Designing a nanobody against catenin alpha 3

The target is catenin alpha 3 from Neognathae: QTFTVEKLLEPLIIQVTTLVNCPQNPSSKKKGRSKRARVLLASVEEATWNLLDKGEKIAKEAIVFKEELHAALADVQKESQALKVSAEAFTSDPCYLPKRQAVVQAARSLLTAVTRLLVLADMVDVAYLLEHLTVVSRI

The starting nanobody, numbered sequentially along its chain: QVQLVESGGGLVQPGGSLRLSCAASRSISGALLLGWYRQAPGKERESVASHYGGRYIYYADSVKGRFTISRDNAKNTVYLQMNSLKPEDTAVYYCTTIDFEDLERSWGQGTQVTVSS

Co-folded model of the target and the binder:
């Protein structure tokens, strides 16, 4: 569980980072940059959905930190939507600096929310391991 | 913007060890990602080991249990300890960072690791 959730973080970081730096790719025409940005946004949305799906399953079965997990999931969903809104405005002109700055801030907020979710998921896994070791040692 | 300088590569026999170092030109304590990638001839560059947000560590399945990433924030240096090296570990190893403030990625120039009899 923990190592699977951590594997989802790297692709998300790379995809989000690639999205926000799309205007720094010197070879693309404006139309090509917009198409690439839309593809990258779709990839970020898919990676975020995978994290949310996994997090929901963990929260459903969690004995401890259940309310905190649901709050973290809600924050990830909120920030994912904010990033989508900012990124869609950005894809019309990826070189427009104020829209890029908005996307960068939304991306940082999403990554912060995801990190909190992963910390909570890791804490749930540790609690499960400690409980299982205690039961086994008494048998 | 961040200058990254790798060292410690070289030729080593199978089963041997190497320690790679990556010196950064500015503080690494707040980095979103600090990591090592590698690229073998004719292959795509792949993630080997990474520190995310100062808390999470990732290892590729092919190196798990053999490689250890670590960091010394006071020296602005990231390390990769590579043990039980195999010929398939032969590649150019790159240090990389992503800064949290601007989400900019920086790469080092790479250091060659060759594992052969």
């Amino acid at each position: 569980q923990t190592f699977t959730v951590e594997k989802l973080l790297e692709p998300l970081i790379i995809q989000v980072t690639t999205l926000v730096n799309c205007p720094q790719n010197p070879s693309s025409k404006k139309k090509g940059r917009s198409k690439r940005a839309r593809v990258l946004l779709a990839s970020v949305e898919e990676a975020t959905w995978n994290l949310l799906d996994k997090g929901e399953k963990i929260a459903k079965e969690a004995i401890v930190f259940k309310e905190e997990l649901h709050a973290a999931l809600a924050d990830v969903q909120k920030e994912s939507q904010a990033l989508k809104v900012s990124a869609e405005a950005f894809t019309s002109d990826p070189c427009y600096l104020p829209k890029r700055q908005a996307v960068v801030q939304a991306a940082r907020s999403l990554l912060t929310a995801v990190t909190r979710l992963l910390v909570l998921a890791d804490m749930v896994d540790v609690a499960y391991l400690l409980e299982h070791l205690t039961v086994v040692s008494r048998i | 913007q961040v200058q990254l300088v790798e060292s410690g590569g070289g030729l080593v026999q199978p089963g041997g060890s190497l320690r790679l170092s990556c010196a950064a030109s500015r503080s690494i304590s707040g980095a979103l990602l600090l990591g090592w990638y590698r690229q073998a001839p004719g292959k795509e560059r792949e993630s080997v080991a990474s520190h995310y947000g100062g808390r999470y560590i990732y290892y590729a399945d092919s190196v798990k249990g053999r490689f250890t990433i670590s960091r010394d924030n006071a020296k602005n240096t990231v390390y990769l300890q590579m043990n039980s090296l195999k010929p398939e570990d032969t590649a150019v190893y790159y240090c990389t960072t992503i800064d949290f403030e601007d989400l900019e990625r920086s790469w080092g120039q790479g250091t060659q690791v060759t594992v052969s009899s």

All structures and outcomes here come from computer prediction, and none is measured in an assay.

What happens with Y to L at position 56 of the binder? This CDR2 tyrosine lies against the target's E6, L118 and D122 and hydrogen-bonds to the L118 backbone. The calculation sees little difference, so the starting design remains the reference, the best design so far. Leucine rests on the target's L118 and V119, and this nonpolar contact may offset the lost hydrogen bond.

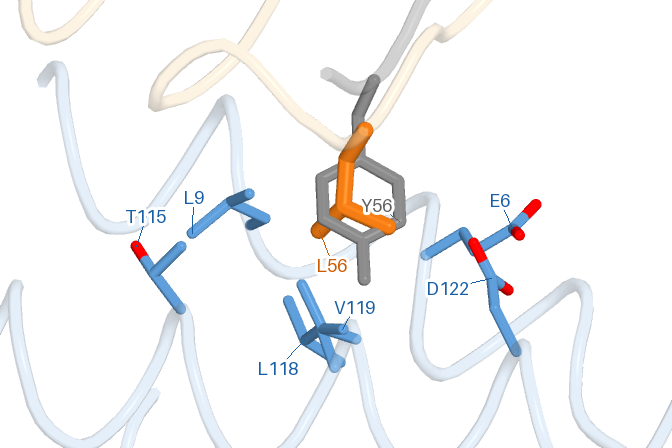
Y to L at position 56 near target E6, L118, V119 and D122, with the old side chain gray, the new one orange and target residues blue. Only one of the repeated predictions is pictured each time, with dashes for its possible hydrogen bonds; some don't hold up in repeat predictions, and the text doesn't count them.

How about Y to R at position 56, given that the tyrosine touches the target's acidic E6 and D122? The substitution is predicted to diminish binding. No reliable pose emerges, but a charged group may be a poor partner for the target's nonpolar L118.

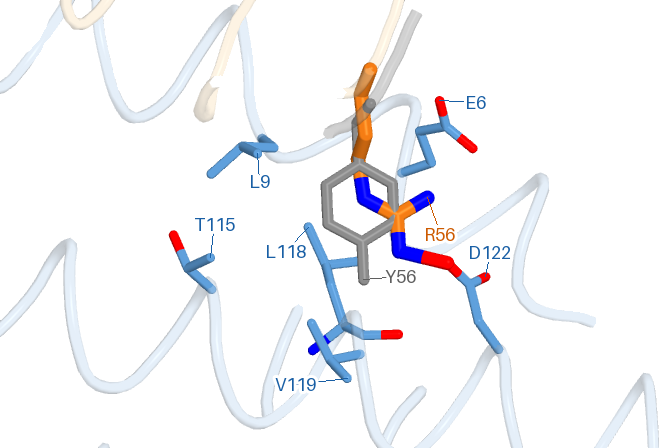
Y to R at position 56, near target E6, L118 and D122.

What follows from Y to W at position 52 together with Y to N at position 56? The binder's Y52, also in CDR2, sits on the target's L9, E10 and I13 and hydrogen-bonds to E10, while Y56 covers E6, L118 and D122. The calculation disfavors the pair. The binder's placement becomes uncertain, and this round cannot separate the effects of the two substitutions.

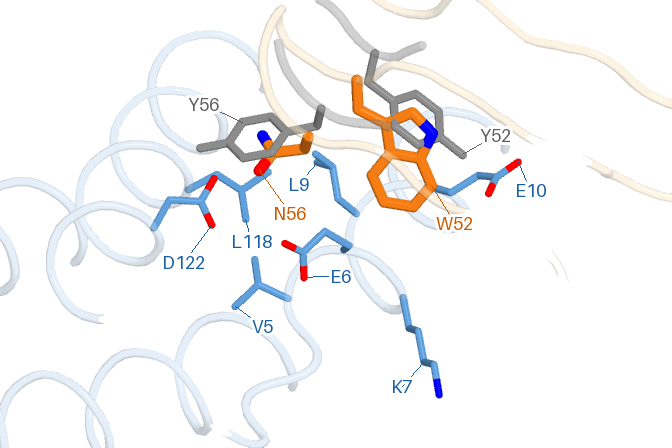
Y to W at position 52 and Y to N at position 56, with target E6, L9, E10 and L118.

Moving to CDR3, what does R to W at position 105 do? The arginine only grazes the target's I14. This substitution is predicted to destabilize the complex. With no dependable pose, the contacts offer no explanation.

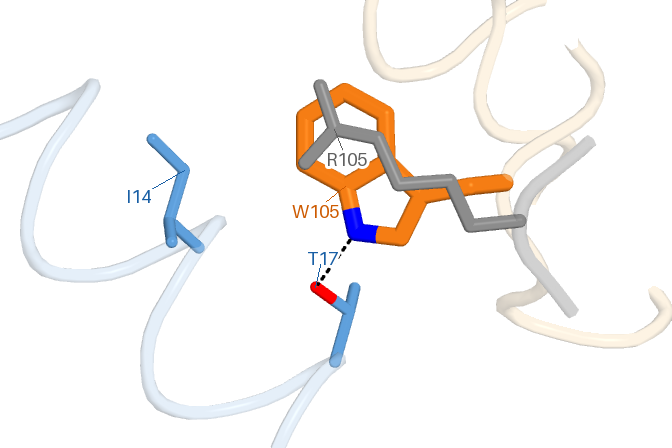
R to W at position 105, beside target I14 and T17.

How does the design respond to Y to K at position 56 plus Y to E at position 58? The first tyrosine meets the target's E6, L118 and D122, and the second leans on E10. Predicted binding is sharply diminished, and the pose is unresolved. A glutamate beside the target's E10 could be repelled, though the lysine may contribute too.

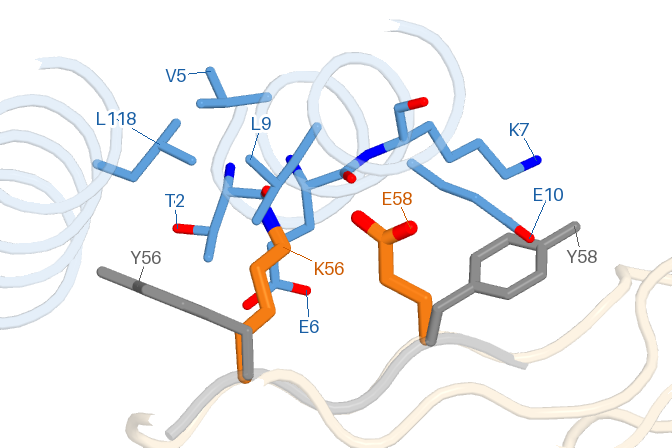
Y to K at position 56 and Y to E at position 58, overlaid on the earlier pose near target E6, E10 and L118.

And S to G at position 50, combined with F to S at position 100? The CDR2 serine just brushes the target's E10, while the CDR3 phenylalanine lies against R108 and hydrogen-bonds to it through its backbone. The combination is disfavored by the calculation and yields no trustworthy pose. Losing the ring's packing is a plausible cause, but neither substitution is tested alone.

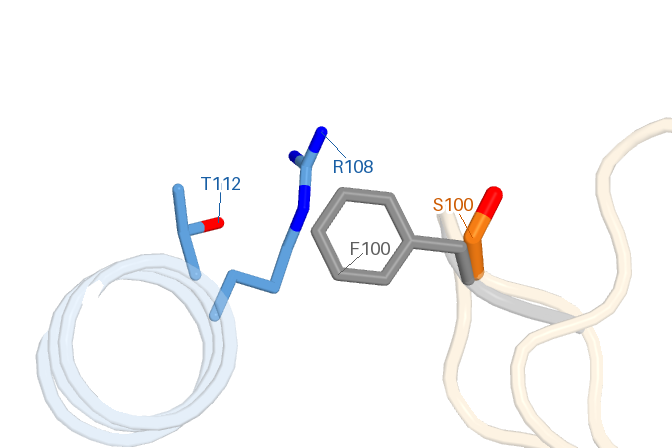
F to S at position 100, overlaid on the earlier pose beside target R108 and T112.

What comes of Y to R at position 52 with F to Y at position 100? The original rings contact the target's L9, E10 and I13 at one end of the site and R108 at the other. The pair is predicted to destabilize the complex severely, and the binder cannot be placed with confidence. Arginine may sit badly against the nonpolar L9 and I13, although the added hydroxyl at position 100 cannot be ruled out.

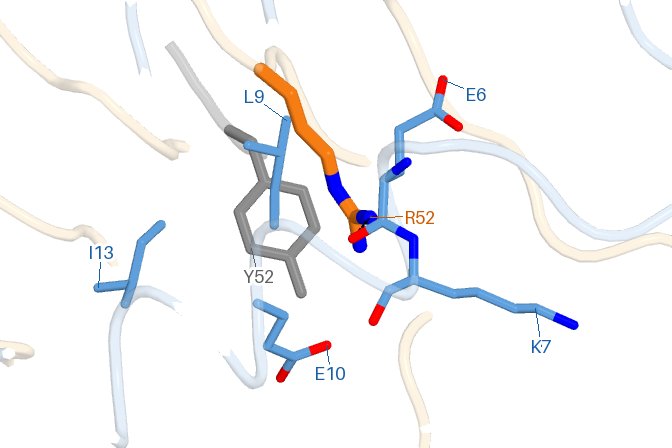
Y to R at position 52, near target L9, E10 and I13.

What about F to W at position 100, where the phenylalanine rests on the target's R108? The substitution is predicted to boost binding, and this design becomes the reference. Tryptophan keeps the contact with R108 and extends to the target's L111, while the binder's L103 picks up the target's V104. The broader ring probably covers more of this helix's nonpolar surface, including the stalk of the arginine.

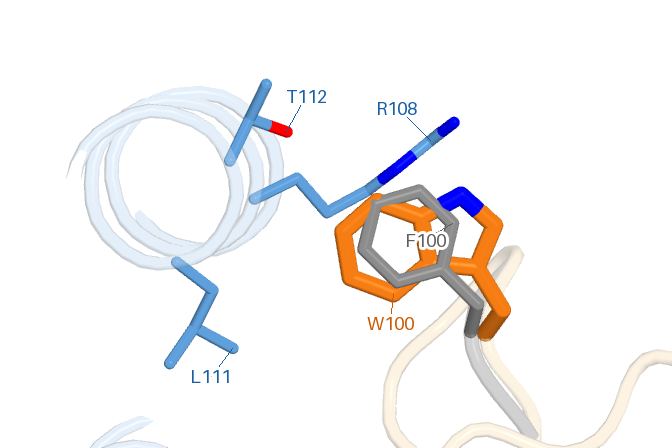
F to W at position 100, with target R108, L111 and T112.

With W100 in the binder, how does R to W at position 105 fare? The arginine here makes only glancing contact with the target's I14 and N21. The calculation is essentially indifferent, and the reference stands. Tryptophan settles on I14, and the backbone of the binder's W100 gains a hydrogen bond to the target's R108. Since the same substitution was disfavored earlier, its effect seems to depend on the rest of the loop.

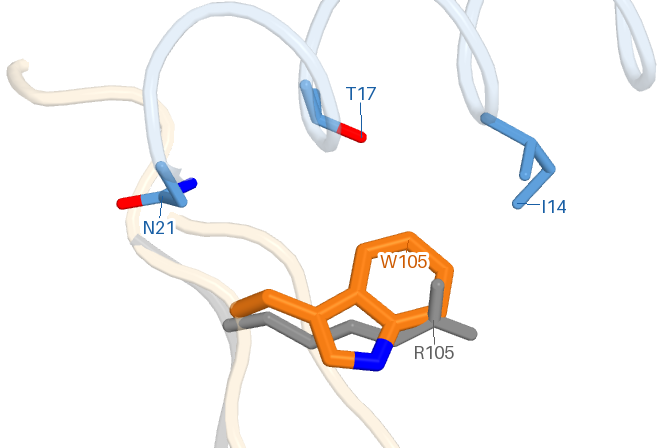
R to W at position 105, near target I14, T17 and N21.

What is the effect of Y to N at position 58, whose ring now lies on the target's E6 and E10? The calculation strongly favors it, and it joins W100 in the reference. Asparagine hydrogen-bonds to E10, as does the binder's S50. The binder's S47 and Y52 give up their bonds to E10, Y52 turns to the target's E6 backbone, and the binder's R55 leaves V119. A small, neutral hydrogen-bond donor appears to suit this glutamate better than a bulky ring does.

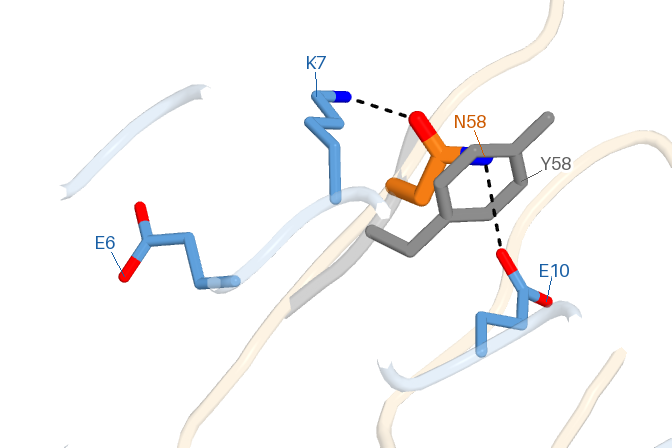
Y to N at position 58, with target E6, K7 and E10.

Does D to T at position 102 make a difference? This CDR3 aspartate hydrogen-bonds through its backbone to the target's R100. Predicted binding is about the same, so the aspartate stays. Threonine only skims the target's R100 and V104, and the binder's E101 loses a backbone bond to R108. The negative charge at position 102 seems to matter little.

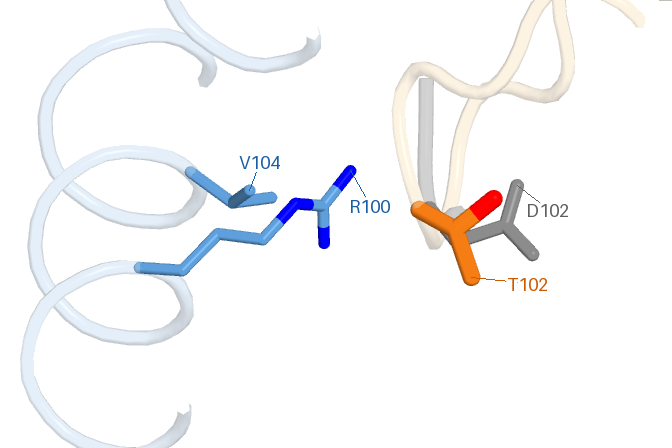
D to T at position 102, beside target R100 and V104.

Next door, what does L to K at position 103 bring? The leucine nestles among the target's V20, V104 and R108, with a backbone hydrogen bond to N21. The complex is predicted to be greatly destabilized, and no convincing pose remains. Lysine would probably push a positive charge into a greasy patch already flanked by arginine.

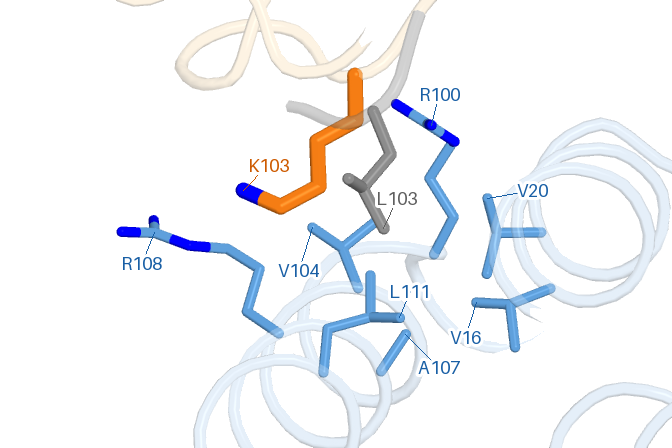
L to K at position 103, overlaid on the earlier pose among target V20, V104, R108 and L111.

How does Y to W at position 52 do by itself? The tyrosine hydrogen-bonds to the target's E6 backbone and presses on L9, E10 and I13. The calculation strongly disfavors the substitution and finds no firm placement for the binder. The larger ring may not fit against this helix.

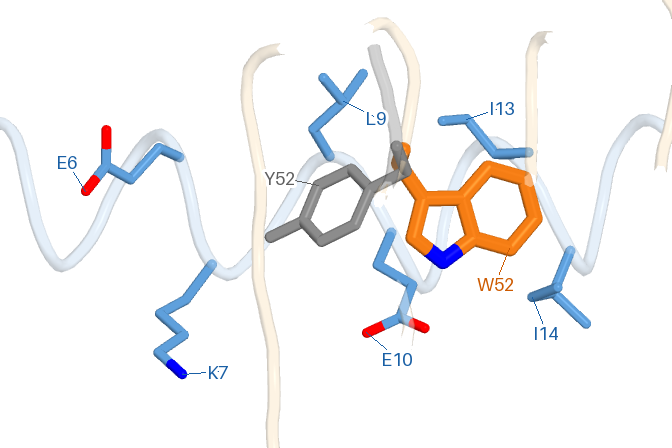
Y to W at position 52, overlaid on the earlier pose near target E6, L9, E10 and I13.

What happens with W to R at position 100, where the ring spans the target's R108 and L111? A large drop in binding is predicted. The new arginine finds no stable contact and the pose shifts, with the binder's E101 and D102 losing backbone bonds to the target's R108 and R100. Lost packing and repulsion from R108 are both likely reasons.

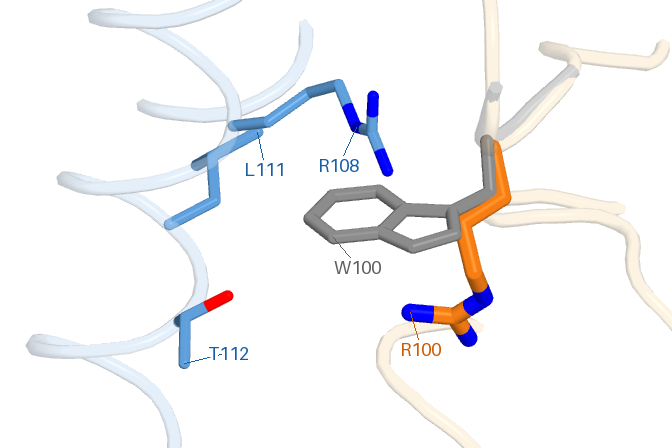
W to R at position 100, with target R108, L111 and T112.

And Y to I at position 52, replacing the ring that touches the target's E6, L9, E10 and I13? This is predicted to stabilize the complex, and I52 enters the reference. Isoleucine lies against E6 and E10. The binder's N58 now also rests on E6, its Y59 backbone bonds to the target's K7, and its E101 trades a backbone bond to R108 for a salt bridge. A compact nonpolar side chain may let CDR2 seat more closely, which would also fit the results with tryptophan and arginine.

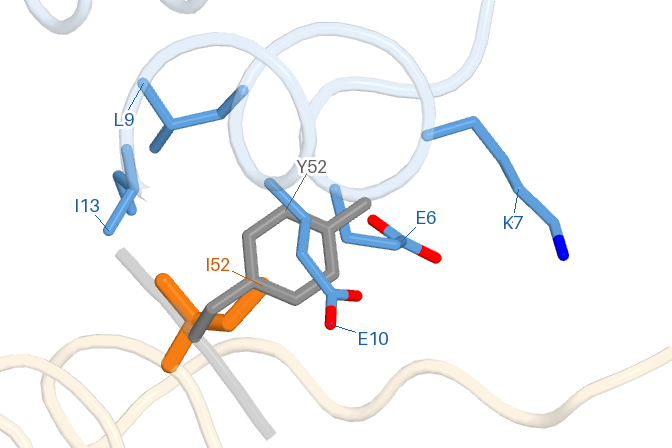
Y to I at position 52, near target E6, K7 and E10.

What results from E to Y at position 104 together with R to W at position 105? The glutamate forms a salt bridge with the target's R100, and the arginine lightly touches I14, T17 and N21. The pair is favored by the calculation and is carried forward. Tyrosine lies against the target's R100, and tryptophan covers I14 and T17. The added packing may outweigh the lost salt bridge, but neither substitution is isolated in this background, so the credit belongs to the pair.

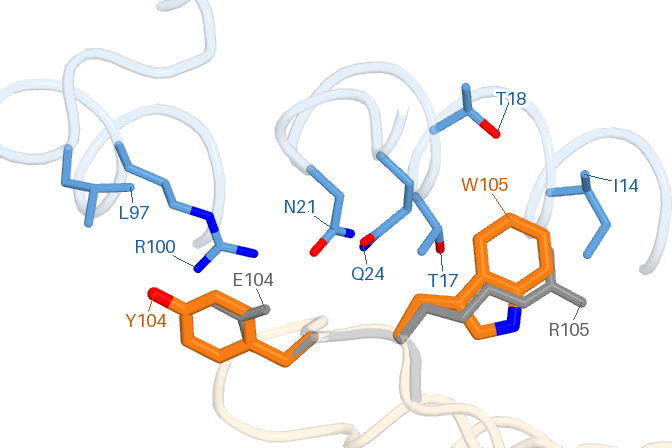
E to Y at position 104 and R to W at position 105, with target I14, T17, N21 and R100.

This design is the best overall. It carries I52, N58, W100, Y104 and W105, has a confidently modelled interface, and is predicted to bind far better than the start: QVQLVESGGGLVQPGGSLRLSCAASRSISGALLLGWYRQAPGKERESVASHIGGRYINYADSVKGRFTISRDNAKNTVYLQMNSLKPEDTAVYYCTTIDWEDLYWSWGQGTQVTVSS

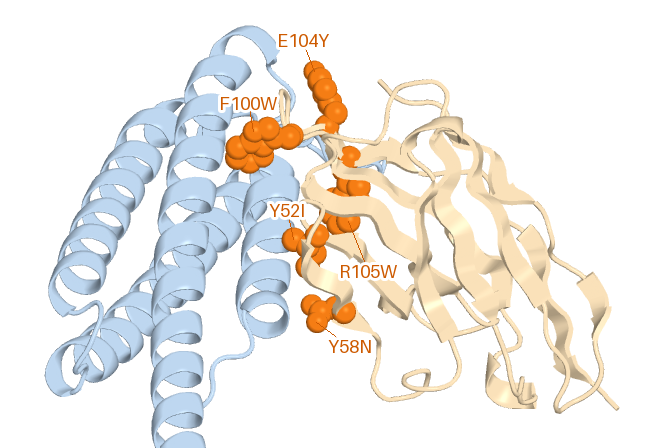
The final complex, with the target pale blue, the binder pale orange and side chains that differ from the start as orange spheres.

The predictions favor a binder that meets two kinds of surface. Around the target's E6, K7 and E10, they favor compact CDR2 side chains: a nonpolar isoleucine at position 52 and a neutral asparagine at 58, which shares E10 with the binder's S50. Position 56 accepts tyrosine or leucine.

Across the target's I14, T17, V20, R100, V104, R108 and L111, they favor nonpolar and aromatic packing from CDR3. That means tryptophan at binder position 100, leucine at 103, and tyrosine and tryptophan together at 104 and 105, with the binder's E101 pairing with the target's R108. Position 102 tolerates either aspartate or threonine.

The calculations argue against a bulkier ring at binder position 52 and against positive charge at 56, 100 or 103. Arginine at 52 and glutamate at 58 are also suspect, though each appears only alongside another substitution.